# Tuning an antibody against a PD-(D/E)XK endonuclease-like protein

The target in this design run was a protein containing a PD-(D/E)XK endonuclease-like domain, and the sequence used may be just one domain of it. The site combined helical surface, an exposed strand and nearby loops. All structures and binding outcomes described here were predicted by a model, and none was measured in an experiment.

Target sequence: MSIRHNCESSGCYIKKQTPDWGFLDNSFSGKIKISDMDGMVEANGHLLILEWKREGVAISDGQRIMFEKITTNSRITVYVIFGDPEYSIPKHIKIYKDGVIVNDKECAAENLKNYCTYWEKSVRELITDN

The binder, an antibody Fv, started as: VH: QVQLVQSGAEVVKPGASVKVSCKASGYTFILSFIHWVRQAPGQGLEWIGSIEAVDGNTNYAQKFQGRATLTVDTSISTAYMELSRLRSDDTAVYYCTRTRFLSYLLMDVWGKGTTVTVSS VL: DIVMTQTPLSLSVTPGQPASISCKSSQSLLRGEGQSTLSWYLQKPGQSPQSLIYKASNRASGVPDRFSGSGSGTDFTLKISRVEAEDVGVYYCGQATNLLRTFGSGTKVEIK

A model of the two together, with the target as the first chain:
């Protein structure tokens, strides 16, 4: 499904659609601030977080530590998708689960769709092999 | 019950290739990774590589890059390991083992092993 | 590659006594906050390996509580509080910190 809007650029669209959370900057200790989340899906009490990166943009040390922490001993999986988020063109994926990267590979849109389908199947089939 | 059933022993000559199979049963094969681990006589465990069953994505130990080929046939829930240009020091027991996507750090089921003997 | 070094290479234990096996990695296995991606395996004579411990200290299903794992980062220990005859075999540590896996050289445990 494509996004339809009267903006001439994606920056215009994003500014009109996202709240300014700056008023909460002092609510957390240290340098903790509210971040945007690109996408999320819940199934069977599990959470899939979808994070876009443009090609060539590395995962920052802060994000890496966060992805490792939130996937450790948890029901959270993170897909970091590298490509062109404006036109929904994935090129590469890194998947975090259990505090580690479990996939790091080329990924086209059809591959990403399949990974999402299999993630849902996995979390619904959690009943152990018995 | 969850099982990984491996093909039988092989005796092969140096320079040849061998292909070992690992048939999965009792669970949803495409939701798992299959790892291959070998053990030469009197030696420790050596990881060869892994394959993700859903799309055939592979990772290999550097030592085996270019000689080992991992594949899957999801229609029969079977993983394969092919090792080419065999040498006498490739004589070993070859194990398959699985990790599940949601329990990636745990190799929870092992095959019984396939003995490959490379003799001149 | 992350190199895993086990000590001792062999261990002879009187039944009912404790045993301790060390594993040291060439790089930190720590991920997230407080999790180390280290596993312990036992290969009994004539059998396939089996998992004992994962995430440094979590027992795999069906593993008796006399087995415990500890350590973090680069230094890890497997302890058997009271060694029994069925604990004989070769113990391996292994890491899964990146897409590649490596094992230690093994520690053979025997009964005196």

Binder residues carry H: or L: for the heavy or light chain, and target residues have no prefix. Numbering is sequential along each chain and follows no antibody scheme.

In the starting model, CDR-H1 and CDR-H2 lay against the target helix bearing Y115 and Y118. CDR-H3 and CDR-L3 met the strand around V100 and V102, with the acidic loop residue D98 close by, while CDR-L1 reached E68, K69 and T72. Each variant was made from the current lead, the best design up to that point, and compared with it.

## The central strand and its neighboring helix

The first variant combined H:F101Y and L:T37Y. H:F101 had packed against T77, I95 and V102, and L:T37 against V100. The pair was predicted to impair binding severely. The model could not place this variant with confidence, leaving no contacts to interpret. A hydroxyl in greasy surroundings or a bulky ring beside V100 could each have been responsible.

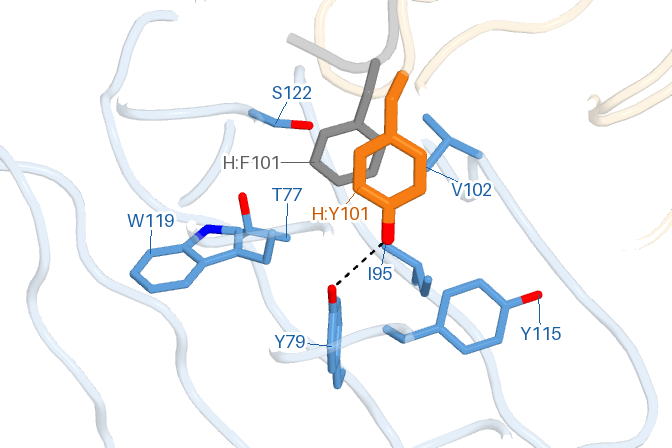
H:F101Y among target residues including T77, I95 and V102, with the old side chain in gray, the new one in orange and the target's residues in blue. Only one of the repeated predictions is pictured each time, with dashes for its possible hydrogen bonds; the text goes by what most predictions agree on, which may be fewer bonds.

Next came H:V54K and H:D55R in CDR-H2. The valine had rested on Y118, while the aspartate formed a salt bridge with K105 and a hydrogen bond to Y115. Swapping them in left a much weaker predicted binder, with no reliable pose. Adding positive charge near K105 while removing its acidic partner was a plausible cause.

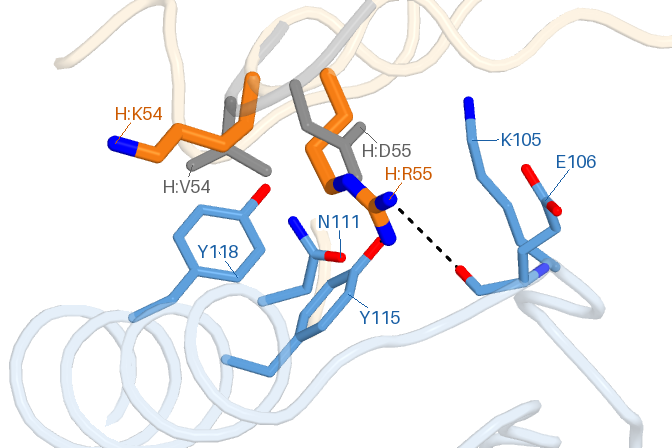
H:V54K and H:D55R near K105, Y115 and Y118.

H:G26N and H:L105N introduced asparagines at a glycine with no stable target contact and a leucine that lay against D98. Predicted recognition was far poorer than in the current lead, and the binding mode was again uncertain. Either the glycine's backbone freedom or the leucine's packing may have been missed.

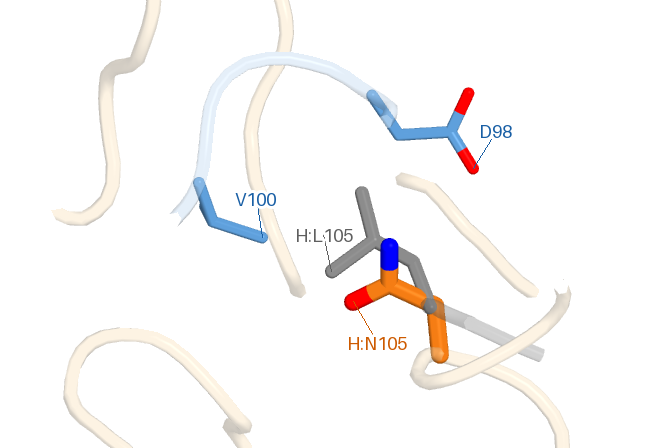
H:L105N beside D98 and V100.

H:S103D changed a CDR-H3 serine that only grazed D98. This variant was computed to bind more weakly than the current lead. The new aspartate sat close to D98, and H:F101 lost its contact with V102. Repulsion between the carboxylates was the likely reason: even a position that makes little contact can feel a neighbor's charge.

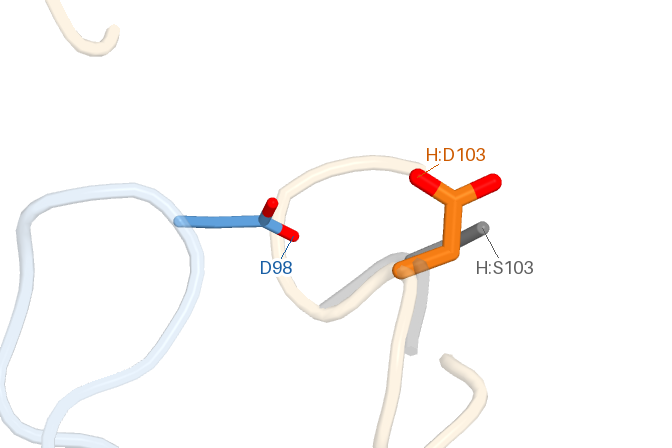
H:S103D next to D98.

## The outer helix, CDR-H3 and the tyrosine face

H:V54L enlarged the valine on Y118, and L:G32R replaced a glycine whose backbone hydrogen-bonded to E68. Together they probably made a worse binder. No dependable pose emerged to show why. An arginine near E68 might look attractive, but K69 was also close, and glycine permits loop shapes that other residues resist.

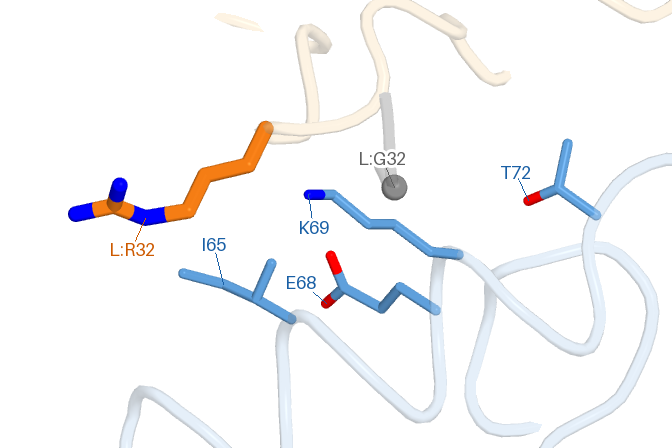
L:G32R near I65, E68, K69 and T72, with the variant overlaid on the earlier design's pose.

H:F101V, on its own, removed the ring that had packed against T77, I95 and V102. It made essentially no difference to predicted binding. The valine merely brushed K97, and L:L99 lost its contact with N103. The ring had looked like an anchor, but its contacts apparently bought little overall.

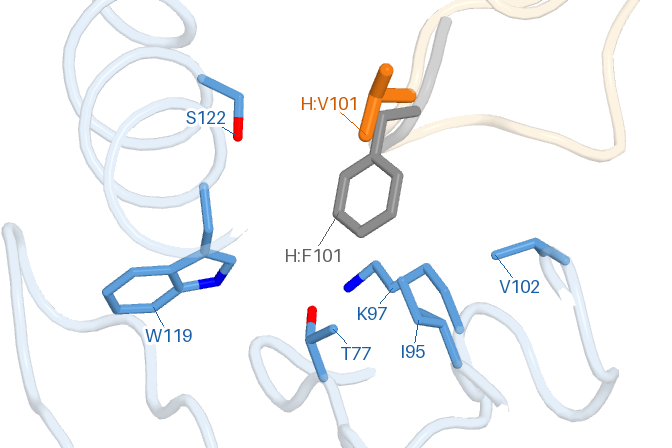
H:F101V with T77, I95, K97 and V102 around it.

H:V54L then returned with H:D55E, lengthening both the side chain on Y118 and the acid that engaged K105 and Y115. These mutations gave a stronger predicted binder, which became the current lead.

H:L54 now covered Y115 as well as Y118. H:E55 gave up the K105 salt bridge, hydrogen-bonded to N111 and N114, and packed against N111 and Y115. Elsewhere, H:F33 gained contact with V102 and N103, while H:F101 left V102 and H:L102 left L126. The extra reach probably let CDR-H2 fit more of the helix, though neither mutation could be credited alone.

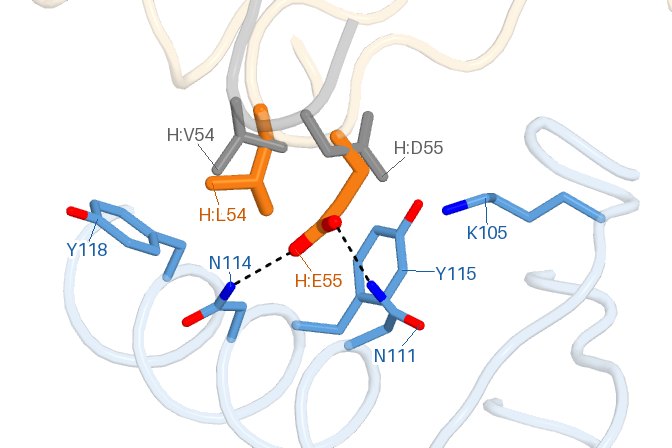
H:V54L and H:D55E beside K105, N111, N114, Y115 and Y118.

## Along the strand and the D98 loop

H:N57F and L:T37L made two polar positions hydrophobic. H:N57 had hydrogen-bonded to N103 and packed against K105, and L:T37 had touched V100. Modelled recognition was poorer than in the current lead. The phenylalanine spread over N103, D104 and K105 and the leucine still met V100, but H:F33 lost V102 and N103. Trading a hydrogen bond for a ring on such a polar stretch may have been costly, although the leucine could also have contributed.

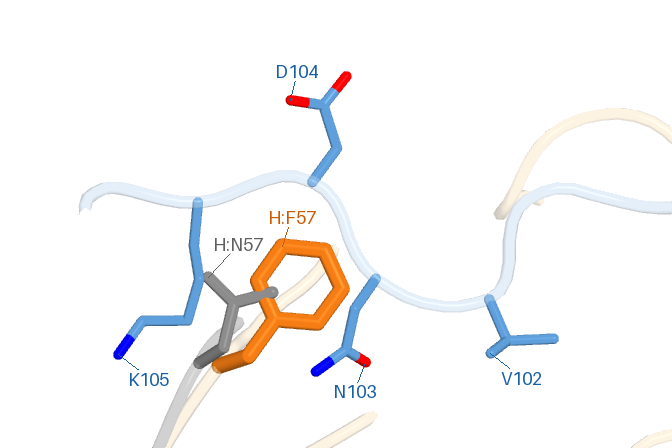
H:N57F alongside V102, N103, D104 and K105.

The following variant carried H:E52Y and L:Q35H. H:E52 had packed against Y115 and hydrogen-bonded to both it and N103. L:Q35 had rested on T72 and hydrogen-bonded to the D98 backbone. This binder was predicted to bind far more weakly, and its position on the target was unresolved. Rigid rings may have been unable to reproduce the hydrogen bonds of the flexible originals.

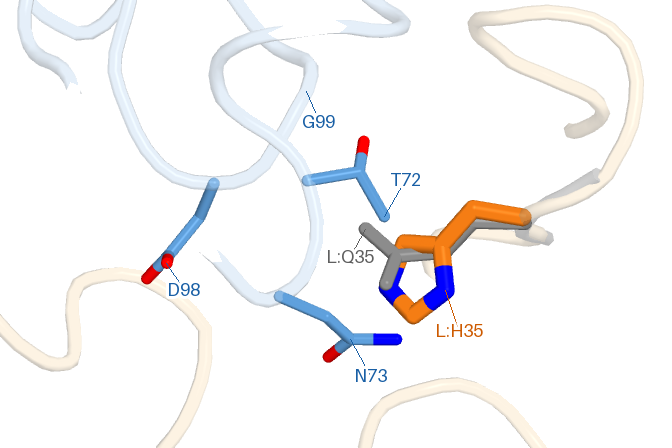
L:Q35H near T72, N73, D98 and G99.

H:E52D shortened that same glutamate, while H:Y104H replaced a tyrosine that covered V100 and V102 and made a backbone hydrogen bond to D98. The prediction was a worse binder. H:D52 kept the hydrogen bonds but no longer packed against Y115. H:H104 kept D98 and V102 but lost V100, and L:R31 picked up G99. Since the mutated residues' hydrogen bonds survived, reduced packing seemed the likelier explanation.

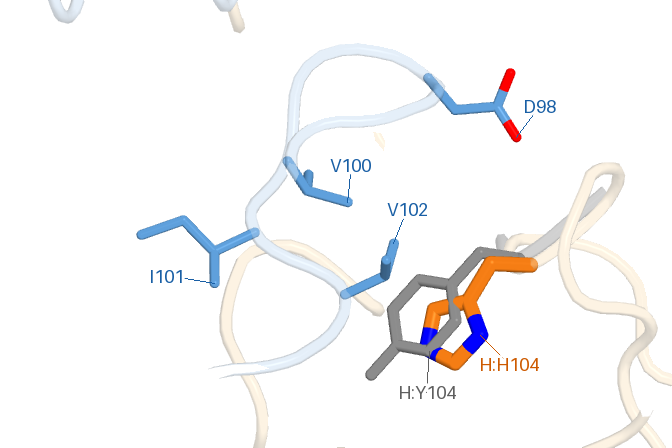
H:Y104H beside D98, V100, I101 and V102.

## The tyrosine face and the central loops

H:L54Y and H:E55K altered the leucine on Y115 and Y118 and the glutamate bonded to N111 and N114. They were predicted to impair binding heavily. H:Y54 took over those hydrogen bonds and packed against N114, Y115 and Y118, while H:K55 kept only a contact with N111. H:F33 lost its hold on the strand, despite gains elsewhere for H:L102 and L:K55. As with the earlier arginine, positive charge at H:55 may have suited the neighborhood of K105 badly, but it was never tested alone.

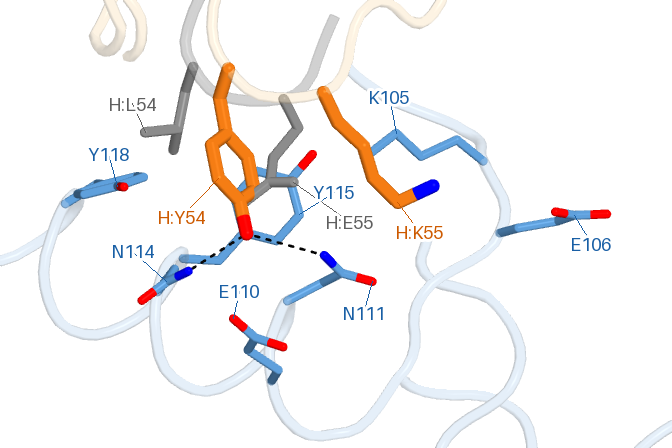
H:L54Y and H:E55K near K105, N111, N114, Y115 and Y118.

In CDR-H3, H:F101L replaced the ring on T77 and I95, and H:L105G removed the side chain lying against D98. The swap left a far weaker predicted binder. H:L101 met K97 and Y118, and H:G105 made no lasting contact. H:Y104 and L:R31 gained some packing, but H:I30 lost Y118 and H:F33 lost V102 and N103. Valine had been tolerated at H:101, so suspicion fell mainly on the glycine, which may have loosened the loop.

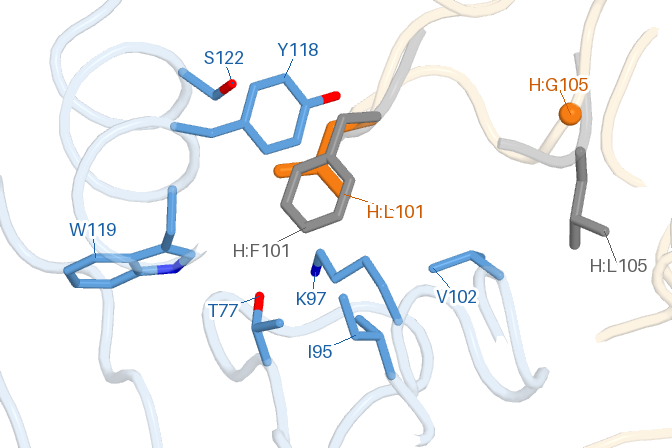
H:F101L and H:L105G, with target residues including T77, I95, K97 and Y118.

H:L54F and L:A96Y put rings in place of the leucine on Y115 and Y118 and an alanine that scarcely reached V100. Predicted recognition was about equal to that of the current lead, which was retained. H:F54 added N114, while L:Y96 packed against V100 and hydrogen-bonded to the I101 backbone. H:E55 formed a salt bridge with K105 but lost packing on N111, and H:I30 left Y118. Gains and losses may simply have cancelled.

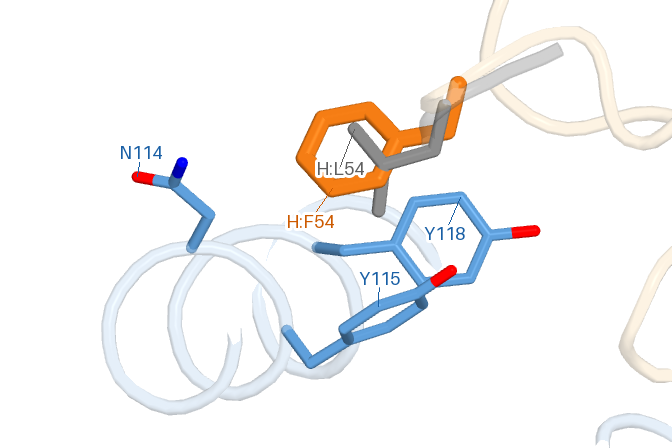
H:L54F against N114, Y115 and Y118.

## Around V100 and D98

L:T37I changed only the threonine resting on V100. The variant was computed to bind more strongly and became the current lead. Isoleucine touched the same target residue, so the contacts alone did not explain the gain. It keeps threonine's branch near the backbone and replaces the hydroxyl with hydrocarbon, which probably suited the valine. Tyrosine and leucine had appeared here only alongside other mutations, so their own effects remained unknown.

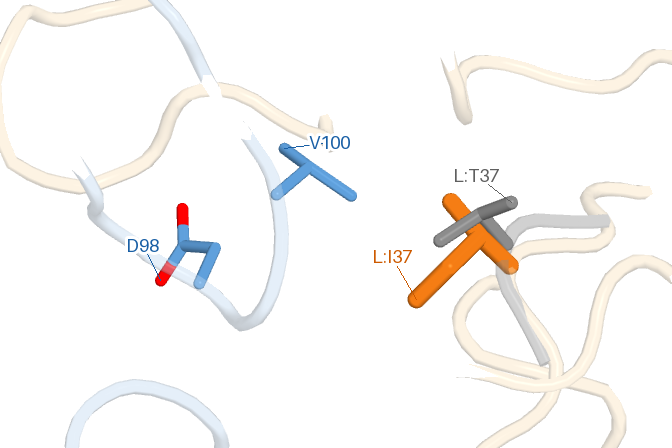
L:T37I beside V100 and D98.

H:F101V was then paired with H:S103N. In the current lead the phenylalanine lay against Y79 and W119, and the serine still only skimmed D98. This was probably a better binder, and it took over as the current lead.

H:V101 made just glancing contact with K97, D98 and S122, and H:N103 hardly touched D98, but H:L105 gained packing on V100. The benefit may have come from CDR-H3 settling differently, with asparagine avoiding the charge that aspartate had brought. Valine alone had been neutral in an earlier background, so the credit could not be divided.

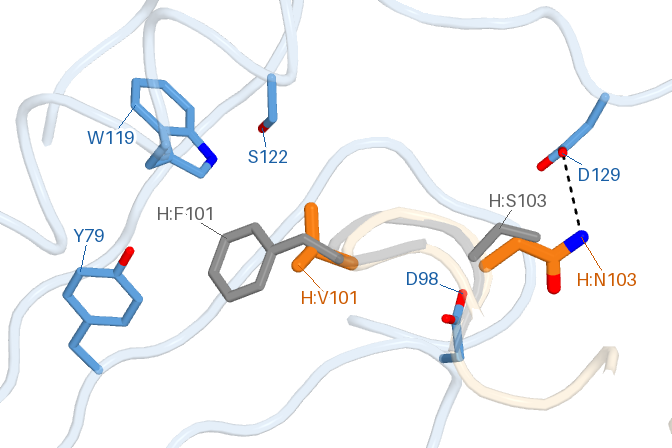
H:F101V and H:S103N near Y79, D98, W119 and S122.

## CDR-H1 at Y118 and N103

H:I30F and H:F33M changed the residues packed against Y118 and N103, respectively. They were predicted to impair binding substantially. H:F30 still met Y118, but H:M33 left N103 and only brushed V102, and H:L105 lost V100, although H:L31 gained E125. The flat ring at H:33 may have supported the strand contacts in a way methionine could not, though the added bulk at H:30 was also a candidate.

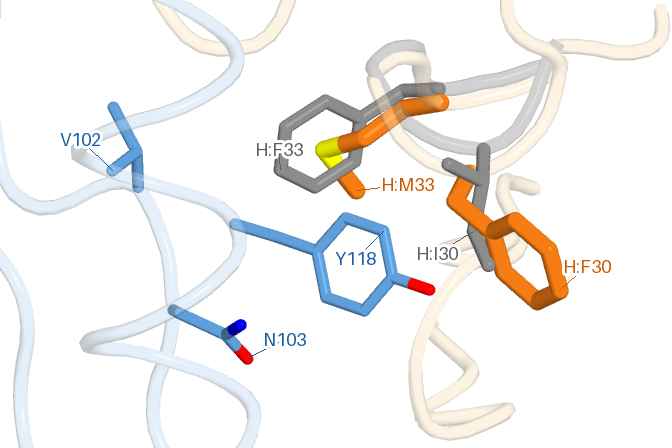
H:I30F and H:F33M with V102, N103 and Y118.

H:I30P replaced the same isoleucine on Y118. Swapping it in left an equally good predicted binder, and the current lead stayed. Proline kept the Y118 contact, while H:T28 gained K121 and H:L54 gained N114. A compact nonpolar side chain appeared to be enough here.

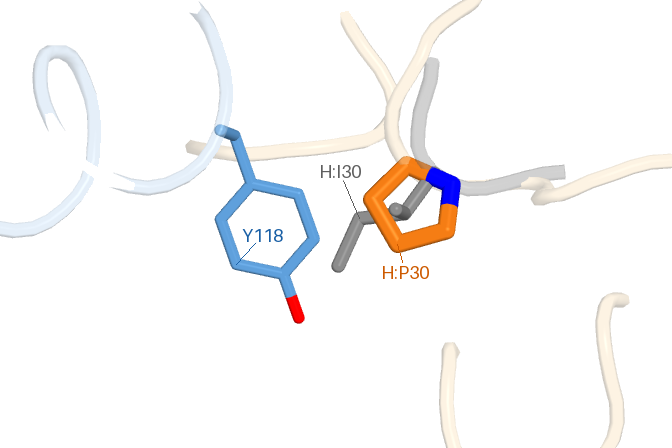
H:I30P next to Y118.

## What this target wants from a binder

The best design overall carried H:V54L, H:D55E, H:F101V, H:S103N and L:T37I. It was predicted to bind far better than the starting antibody, with a confidently modelled interface.

Final sequence: VH: QVQLVQSGAEVVKPGASVKVSCKASGYTFILSFIHWVRQAPGQGLEWIGSIEALEGNTNYAQKFQGRATLTVDTSISTAYMELSRLRSDDTAVYYCTRTRVLNYLLMDVWGKGTTVTVSS VL: DIVMTQTPLSLSVTPGQPASISCKSSQSLLRGEGQSILSWYLQKPGQSPQSLIYKASNRASGVPDRFSGSGSGTDFTLKISRVEAEDVGVYYCGQATNLLRTFGSGTKVEIK

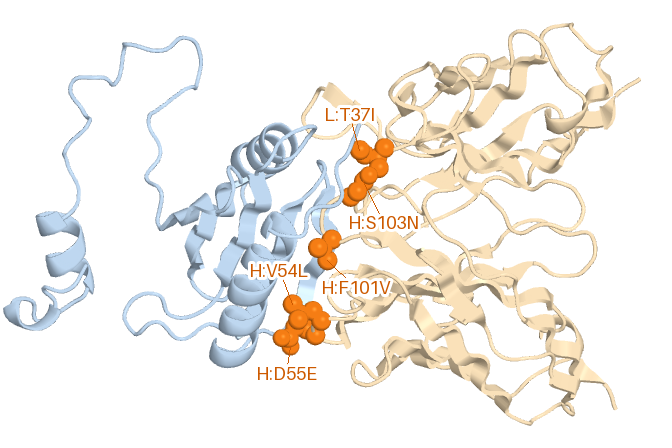
The whole final complex, with the target in pale blue, the binder in pale orange and the side chains that differ from the start as orange spheres.

On the helix, the predictions favored nonpolar cover for Y115 through V123, supplied by H:I30, H:L31, H:L54 and H:L102. They favored polar partners alongside it: glutamate at H:55 for N111 and N114, glutamate at H:52 for N103 and Y115, and asparagine at H:57 for N103.

On the strand, they favored hydrophobic packing around V100 and V102 from L:I37, H:Y104, H:L105 and L:L99, with H:F33 against N103. H:101 needed no large ring, and H:103 did best with a neutral polar residue. At the edges, the final model paired H:R100 with D129 and L:E33 with K69, though neither binder position was varied.

The predictions argued most directly against an acid at H:103, beside D98. Paired mutations also cautioned against positive charge at H:55, polar or missing side chains at H:105, and rings replacing the hydrogen-bonding residues at H:52, H:57 and L:35. Overall, they favored modest adjustments of length and polarity that preserved the packing on both helix and strand.